# Mutating a minibinder against a Lactobacillaceae phage tail protein

The target is a phage tail protein from Lactobacillaceae, possibly a single domain of it.

Target sequence: MADTSSLTLNVYKKGDLKTVIATGTDTDAKAIVKGLAPGTVVPDGDYVATHTDPAGTLTESDAKDVPGWTVPKQKAPAPTNLVVTPTADGATIAAGTTE

Starting binder sequence: SIIYNRFGAYMARMLERSGNPEMTLDLMGSVLRPWARSGIISVREARMMFNDHSRELRRMAKRMGLPVSEKEFEEIARDFFAKIGKLEPELAAQ

Predicted complex (target, then binder):
Amino acid sequence: MADTSSLTLNVYKKGDLKTVIATGTDTDAKAIVKGLAPGTVVPDGDYVATHTDPAGTLTESDAKDVPGWTVPKQKAPAPTNLVVTPTADGATIAAGTTE
Amino acid sequence: SIIYNRFGAYMARMLERSGNPEMTLDLMGSVLRPWARSGIISVREARMMFNDHSRELRRMAKRMGLPVSEKEFEEIARDFFAKIGKLEPELAAQ
Repeated sequence: MADTSSLTLNVYKKGDLKTVIATGTDTDAKAIVKGLAPGTVVPDGDYVATHTDPAGTLTESDAKDVPGWTVPKQKAPAPTNLVVTPTADGATIAAGTTE
Repeated sequence: SIIYNRFGAYMARMLERSGNPEMTLDLMGSVLRPWARSGIISVREARMMFNDHSRELRRMAKRMGLPVSEKEFEEIARDFFAKIGKLEPELAAQ
């Protein structure tokens, strides 16, 4: 029975296991990677993670690849000056333009 | 007491490896509170360990030249002590 609830999660960039960029636990705090621009694509394995033991009983685990993700893009600005023109069976809807 | 010293050394290493005092302090509380809840340490021990090791963490960050957000440190500590304070009545009621 493997109980990892007392271990911490350490996140690194691939190839740099000496600099911890994020830490967390399974119970109280998730590891948070910050500083990525909107729209950034992170491939599988660009980040890796290990467990470490704050009680000092176990040595650091082997690294496991973190699955990739894409940082969401920002939303476009909402339309302004919406104009509705009724038609025989509905409407046309247009957004204003600036000059 | 063995866990006390090992934990202090672990937290010092995490500050060195992360360079981030606030993240490291938040991690400290995230480990100590479940340890107290599960009985690995007492609530009294968790408070003592947080106080002792957070002072050492702050000193170490200053020696390393790392900026420390005093506001954020206070917020993290306040949150920890609020949560750990709730454990005493819960555990005593068992």

All structures and outcomes described here are computed predictions, plausible but unverified by measurement.

## Step 1: Ile3 to Val

Set against the starting design, Ile3 to Val is predicted to be about equivalent. Ile3, in the binder's first helix, rests on target Ala55. Valine, one carbon smaller, loses steady contact, while binder Tyr10 gains packing against target Thr8. The starting design remains the running best.

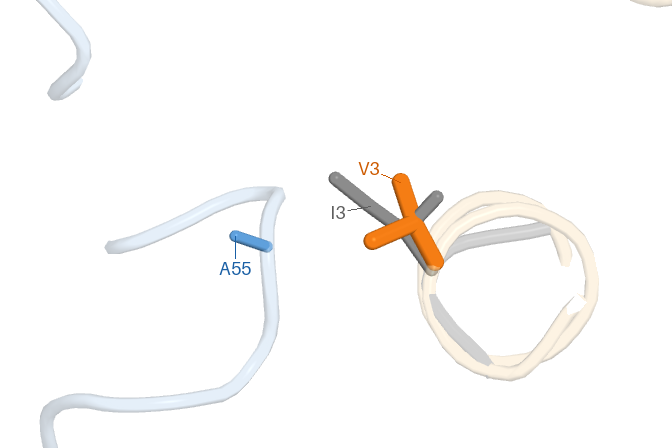
Ile3 to Val beside target Ala55, with the old side chain gray, the new one orange and the target blue. These views use one predicted model apiece and draw its polar contacts as dashes; the text counts only contacts that most of the models share.

## Step 2: Tyr10 to Trp

In the Tyr10 to Trp variant, predicted recognition of the target is poorer. This first-helix tyrosine hydrogen-bonds to target Thr8 and Thr52 and lies against Thr52, Asp53 and Pro54. Tryptophan is bulkier and lacks the hydroxyl, a plausible cause, although the variant cannot be placed reliably.

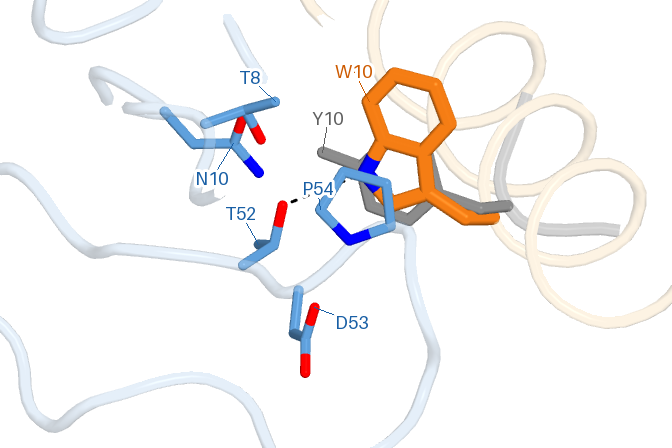
Tyr10 to Trp among target Thr8, Thr52, Asp53 and Pro54.

## Step 3: Met14 to Asn

With Met14 to Asn, the binder is expected to bind less tightly. Met14 extends from the first helix to target Val20 and Thr23. The variant's position is uncertain, but the shorter, polar asparagine may forfeit that packing without reaching a replacement partner.

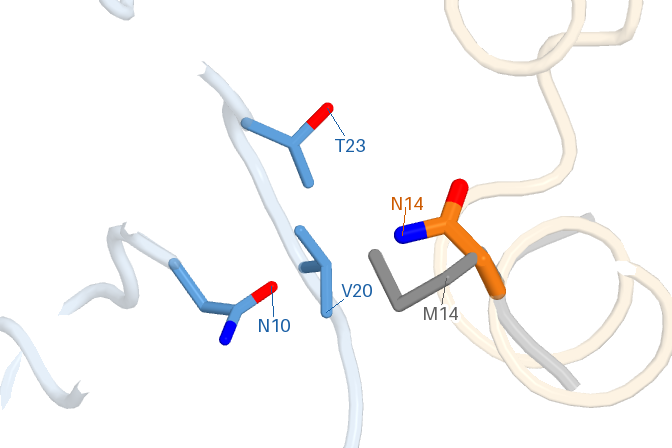
Met14 to Asn near target Asn10, Val20 and Thr23.

## Step 4: Phe7 to Val and Arg17 to Pro

The variant combining Phe7 to Val and Arg17 to Pro is predicted to bind far worse. Binder Phe7 normally covers target Pro54, while Arg17 engages target Tyr12, Leu17 and Val20 and forms a salt bridge with Glu60. No dependable complex emerges. Proline removes the charge and may distort the first helix, though either mutation could be responsible.

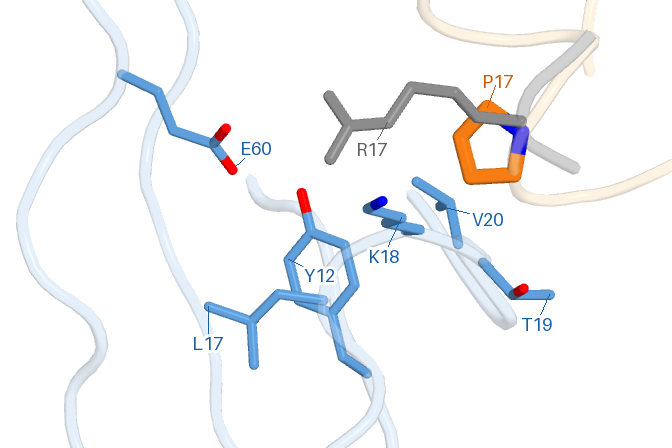
Arg17 to Pro, superimposed on the earlier design's pose, with target Tyr12, Val20 and Glu60.

## Step 5: Met14 to Gln and Pro34 to Asn

The model says that Met14 to Gln with Pro34 to Asn strengthens the interface. Gln14 trades methionine's packing for a hydrogen bond to target Asn10, perhaps because it reaches one carbon farther than asparagine. In the second helix, Asn34 replaces proline's contact with target Asp28 by hydrogen bonds to target Thr27 and the Ser5 backbone.

Binder Ser30 also gains bonds to target Thr25 and Asp28, and binder Met23 meets target Thr23. The credit cannot be divided, and both mutations enter the running best.

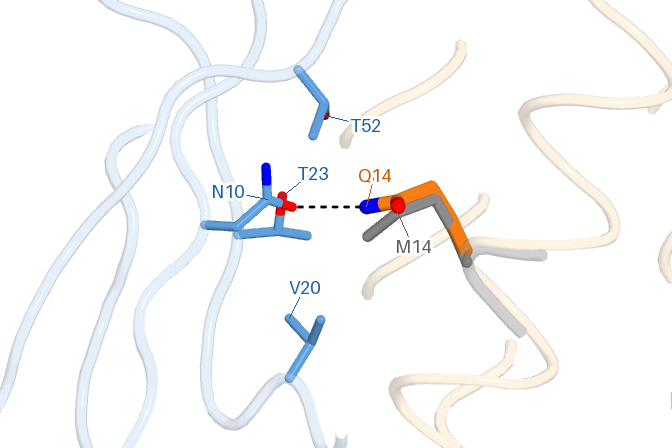
Met14 to Gln with target Asn10, Val20 and Thr23.

## Step 6: Arg17 to Lys, Asn34 to His and Trp35 to Gln

Compared with the running best, Arg17 to Lys, Asn34 to His and Trp35 to Gln together are computed to be far worse. Lysine keeps the charge, but histidine may not reproduce asparagine's hydrogen bonds, and glutamine lacks the broad ring that covers target Pro54 and Ala55. Without a trustworthy complex, the cause stays unresolved.

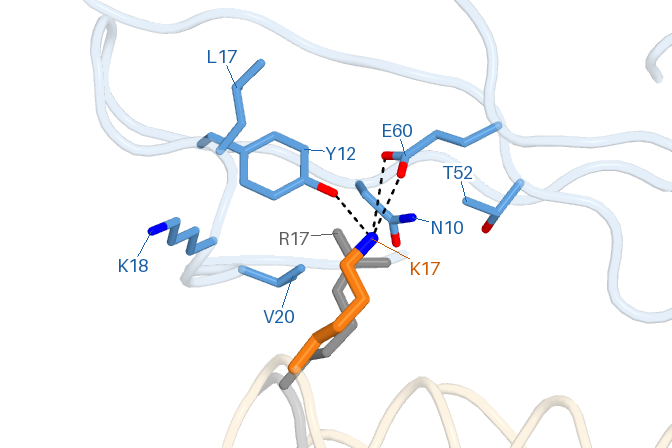
Arg17 to Lys near target Tyr12, Val20 and Glu60.

## Step 7: Arg6 to Trp, Tyr10 to Met and Arg33 to Asn

In the variant with Arg6 to Trp, Tyr10 to Met and Arg33 to Asn, modelled recognition is far poorer. The original residues supply, respectively, a hydrogen bond to the target's Ala55 backbone, bonds to its Thr8 and Thr52, and a salt bridge to its Asp28. Replacing so many polar groups may explain why no convincing arrangement appears.

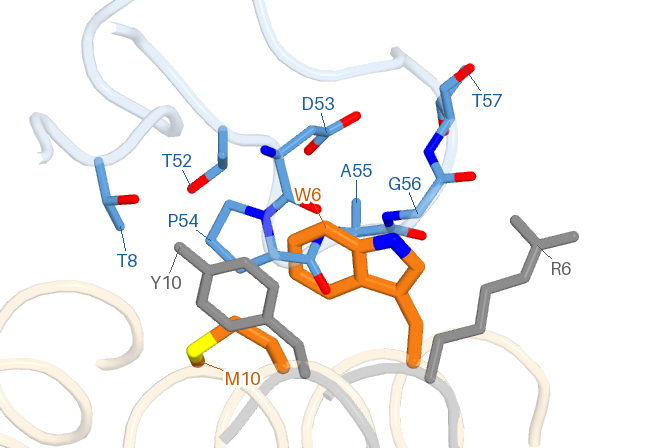
Tyr10 to Met and Arg6 to Trp, overlaid on the earlier design's pose, with target Thr8, Thr52, Pro54 and Ala55.

## Step 8: Arg6 to Phe

With Arg6 to Phe, weaker binding is expected. Phenylalanine still leans from the first helix onto target Ala55, but its ring cannot donate arginine's hydrogen bond to the backbone there. Packing alone seems an inadequate substitute.

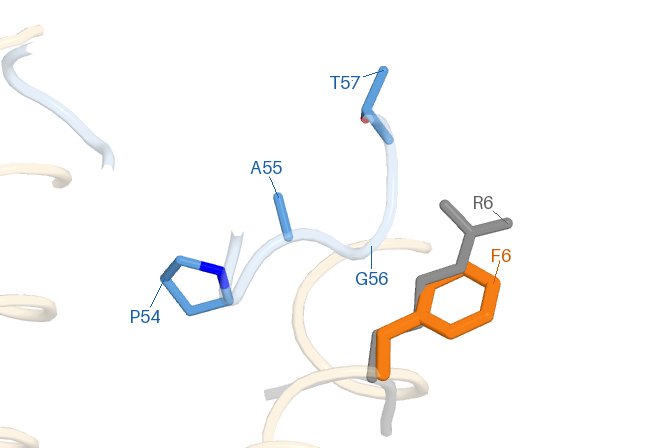
Arg6 to Phe beside target Pro54, Ala55 and Gly56.

## Step 9: Gln14 to Ser and Val31 to His

The variant carrying Gln14 to Ser and Val31 to His binds worse, according to the prediction. Serine loses the bond to target Asn10, presumably being too short. His31, in the second helix, keeps valine's contact with target Pro54, adds Leu7 and Thr25, and hydrogen-bonds to Thr8. However, binder Arg6 and Trp35 lose their packing against target Ala55, so local gains come with losses elsewhere.

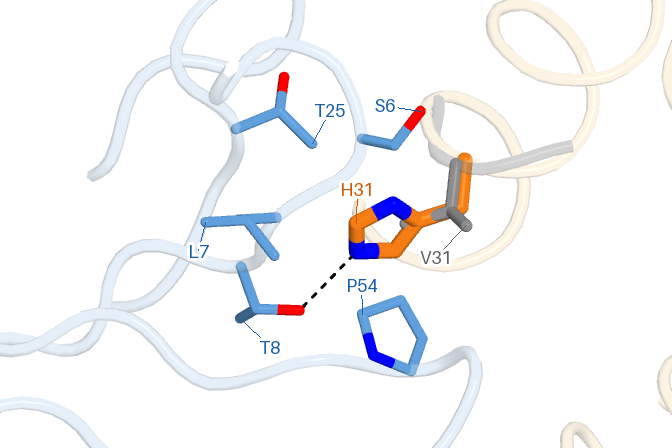
Val31 to His among target Leu7, Thr8, Thr25 and Pro54.

## Step 10: Ser30 to Tyr

The model indicates that Ser30 to Tyr weakens the interface. The second-helix serine hydrogen-bonds to target Thr25 and Asp28. Tyrosine instead lies against these and Ala29 and bonds to target Thr27, which binder Asn34 releases. The large ring apparently disrupts a compact polar network.

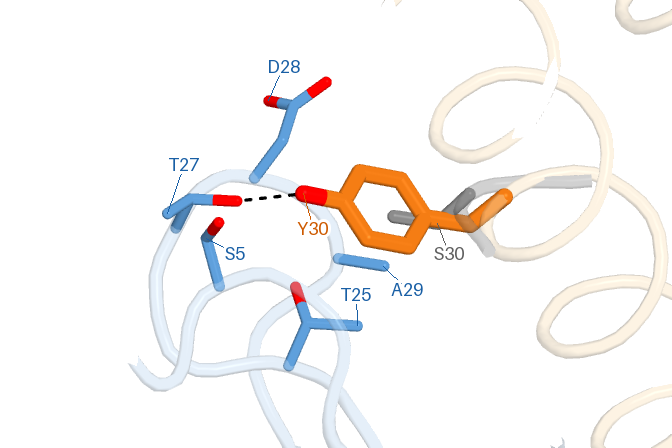
Ser30 to Tyr with target Thr25, Thr27, Asp28 and Ala29.

## Step 11: Thr24 to Val

Relative to the running best, Thr24 to Val is predicted to be better. Neither residue holds a steady target contact, but binder Gln14 gains a hydrogen bond to target Thr23 and binder Ser18 settles against target Val20. Exchanging a hydroxyl for a methyl may adjust how the second helix packs within the binder. Val24 is carried forward.

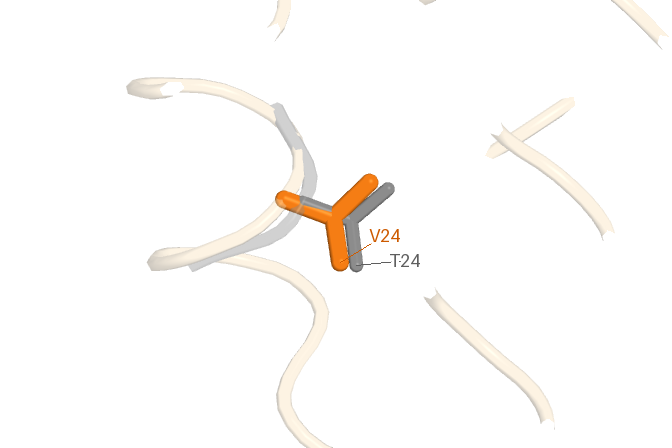
Thr24 to Val, with no target residue near enough to draw.

## Step 12: Ile3 to Leu

In the Ile3 to Leu variant, predicted recognition improves. By now Ile3 only grazes target Ala55, whereas leucine sits against it. Branching farther from the backbone may give leucine a fit that isoleucine and valine lack. Leu3 joins the running best.

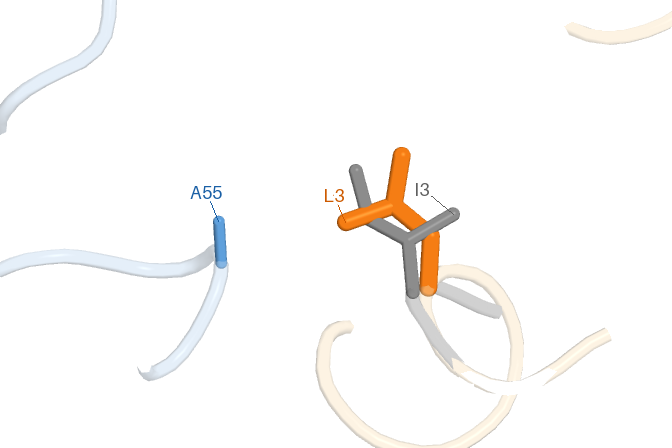
Ile3 to Leu beside target Ala55.

## Step 13: Ile40 to Lys, Met60 to Leu and Met64 to Leu

With Ile40 to Lys, Met60 to Leu and Met64 to Leu, the binder is expected to bind more tightly. Loop position 40 shifts from brushing target Ser6 to brushing Ala55, and the two third-helix positions remain off the interface. Binder Trp35 gains packing and a hydrogen bond to the backbone at target Ser6. The benefit seems indirect and cannot be assigned to one mutation; all three are kept.

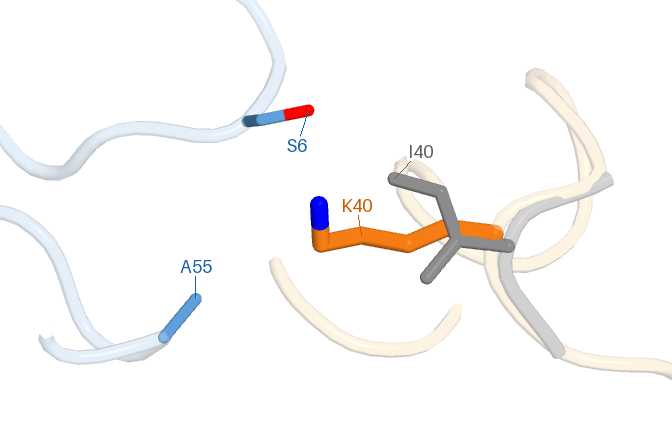
Ile40 to Lys near target Ser6 and Ala55.

## Step 14: Phe7 to Pro, Leu27 to Arg and Ser38 to His

The variant with Phe7 to Pro, Leu27 to Arg and Ser38 to His is predicted to bind far worse. Binder Leu27 nestles against target Thr8, Thr23 and Gly24, where a long, charged residue may fit badly. Proline removes the ring covering target Pro54 and could bend the first helix, while binder Ser38 only skims target Ser6. No reliable structure distinguishes these effects.

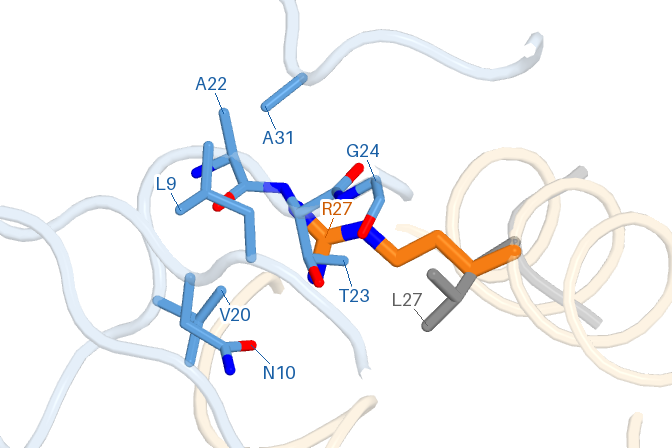
Leu27 to Arg, superimposed on the earlier design's pose, with target Ala22, Thr23 and Gly24.

## Step 15: Arg17 to Gln

The model suggests that Arg17 to Gln leaves the interface about as strong. Glutamine loses target Tyr12 but preserves the packing and backbone hydrogen bond with Val20, while binder Gln14 regains its intermittent bond to target Thr23. Arginine's salt bridge is already absent from the running best, so its charge seems dispensable. The mutation is not adopted.

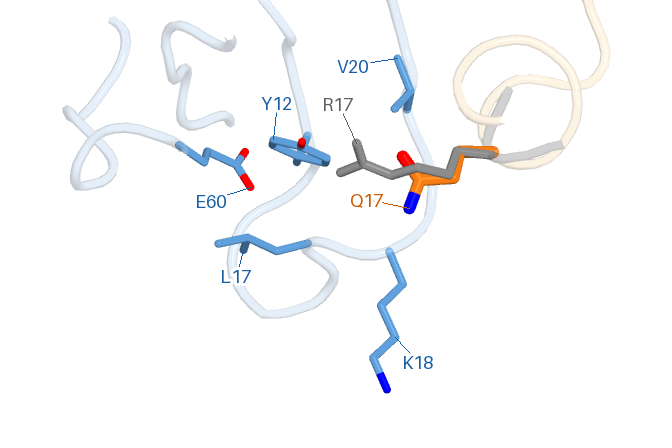
Arg17 to Gln with target Tyr12, Val20 and Glu60.

## Step 16: Ser30 to Asp

Against the running best, Ser30 to Asp is computed to be far worse. Serine now hydrogen-bonds to target Thr25, Thr27 and Asp28. Aspartate loses these bonds and puts a negative charge beside Asp28, probably repelling it. Binder Arg6 and Asn34 also lose their bonds to the target backbone, although Arg17 recovers its salt bridge to target Glu60.

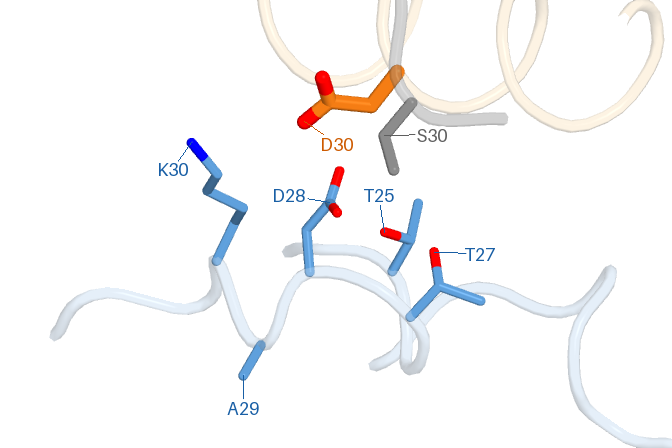
Ser30 to Asp near target Thr25, Thr27 and Asp28.

## Step 17: Arg17 to Tyr and Ser30 to Met

In the variant pairing Arg17 to Tyr with Ser30 to Met, predicted recognition is far poorer. Tyrosine retains target Val20 and exchanges Tyr12 for Lys18. Methionine touches target Gly24 and Asp28 without serine's hydrogen bonds, and binder Asn34 and Trp35 lose contacts too. Earlier steps make position 30 the likelier cause, though it is not isolated here.

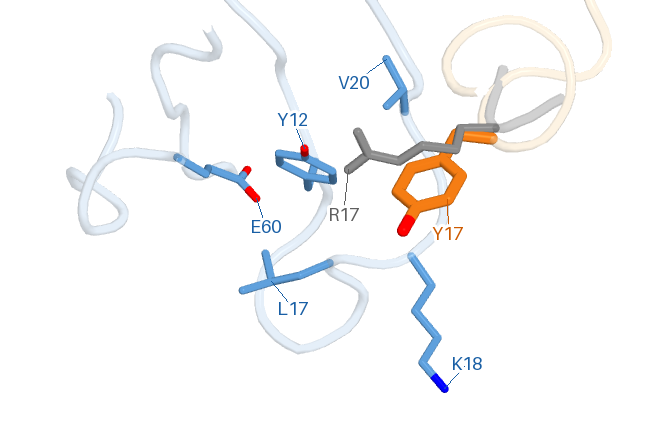
Arg17 to Tyr with target Tyr12, Lys18 and Val20.

## The final design

The overall best comes from step 13 and is predicted to be far better than the start. It carries Leu3, Gln14, Val24, Asn34, Lys40, Leu60 and Leu64.

Final binder sequence: SILYNRFGAYMARQLERSGNPEMVLDLMGSVLRNWARSGKISVREARMMFNDHSRELRRLAKRLGLPVSEKEFEEIARDFFAKIGKLEPELAAQ

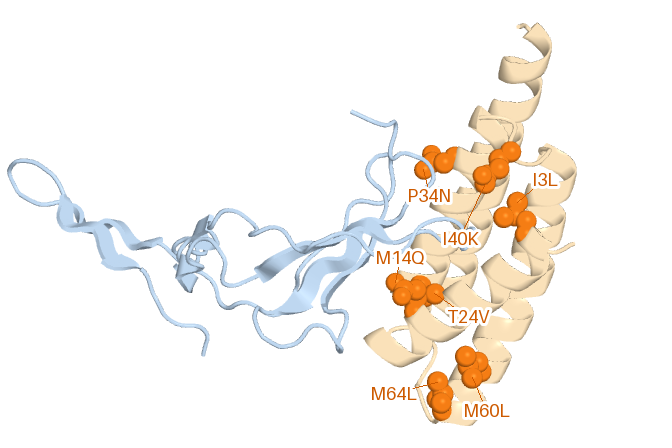
The final complex, with the target pale blue, the binder pale orange and side chains that differ from the start as orange spheres.

## What this target wants from a binder

The predictions favor two helices that combine nonpolar packing with well-placed hydrogen bonds. Binder Leu3, Phe7, Val31 and Trp35 cover the target's Pro54 and Ala55 loop, while binder Met23 and Leu27 cover the strand around target Thr23. Position 10 favors tyrosine, bridging target Thr8 and Thr52, and position 6 favors a hydrogen-bond donor such as arginine.

Opposite target Thr25, Thr27 and Asp28, the preferred arrangement is a small hydroxyl at binder position 30, a positive charge at 33 and an amide at 34. Gln14 reaches target Asn10, though its predicted benefit is seen only together with Asn34. Position 17 accepts arginine or glutamine.

The predictions argue against bulk or negative charge at 30, tryptophan at 10, phenylalanine at 6 and short polar residues at 14. Prolines in the first helix and a charge at 27 also look unfavorable, on the weaker evidence of combined mutations.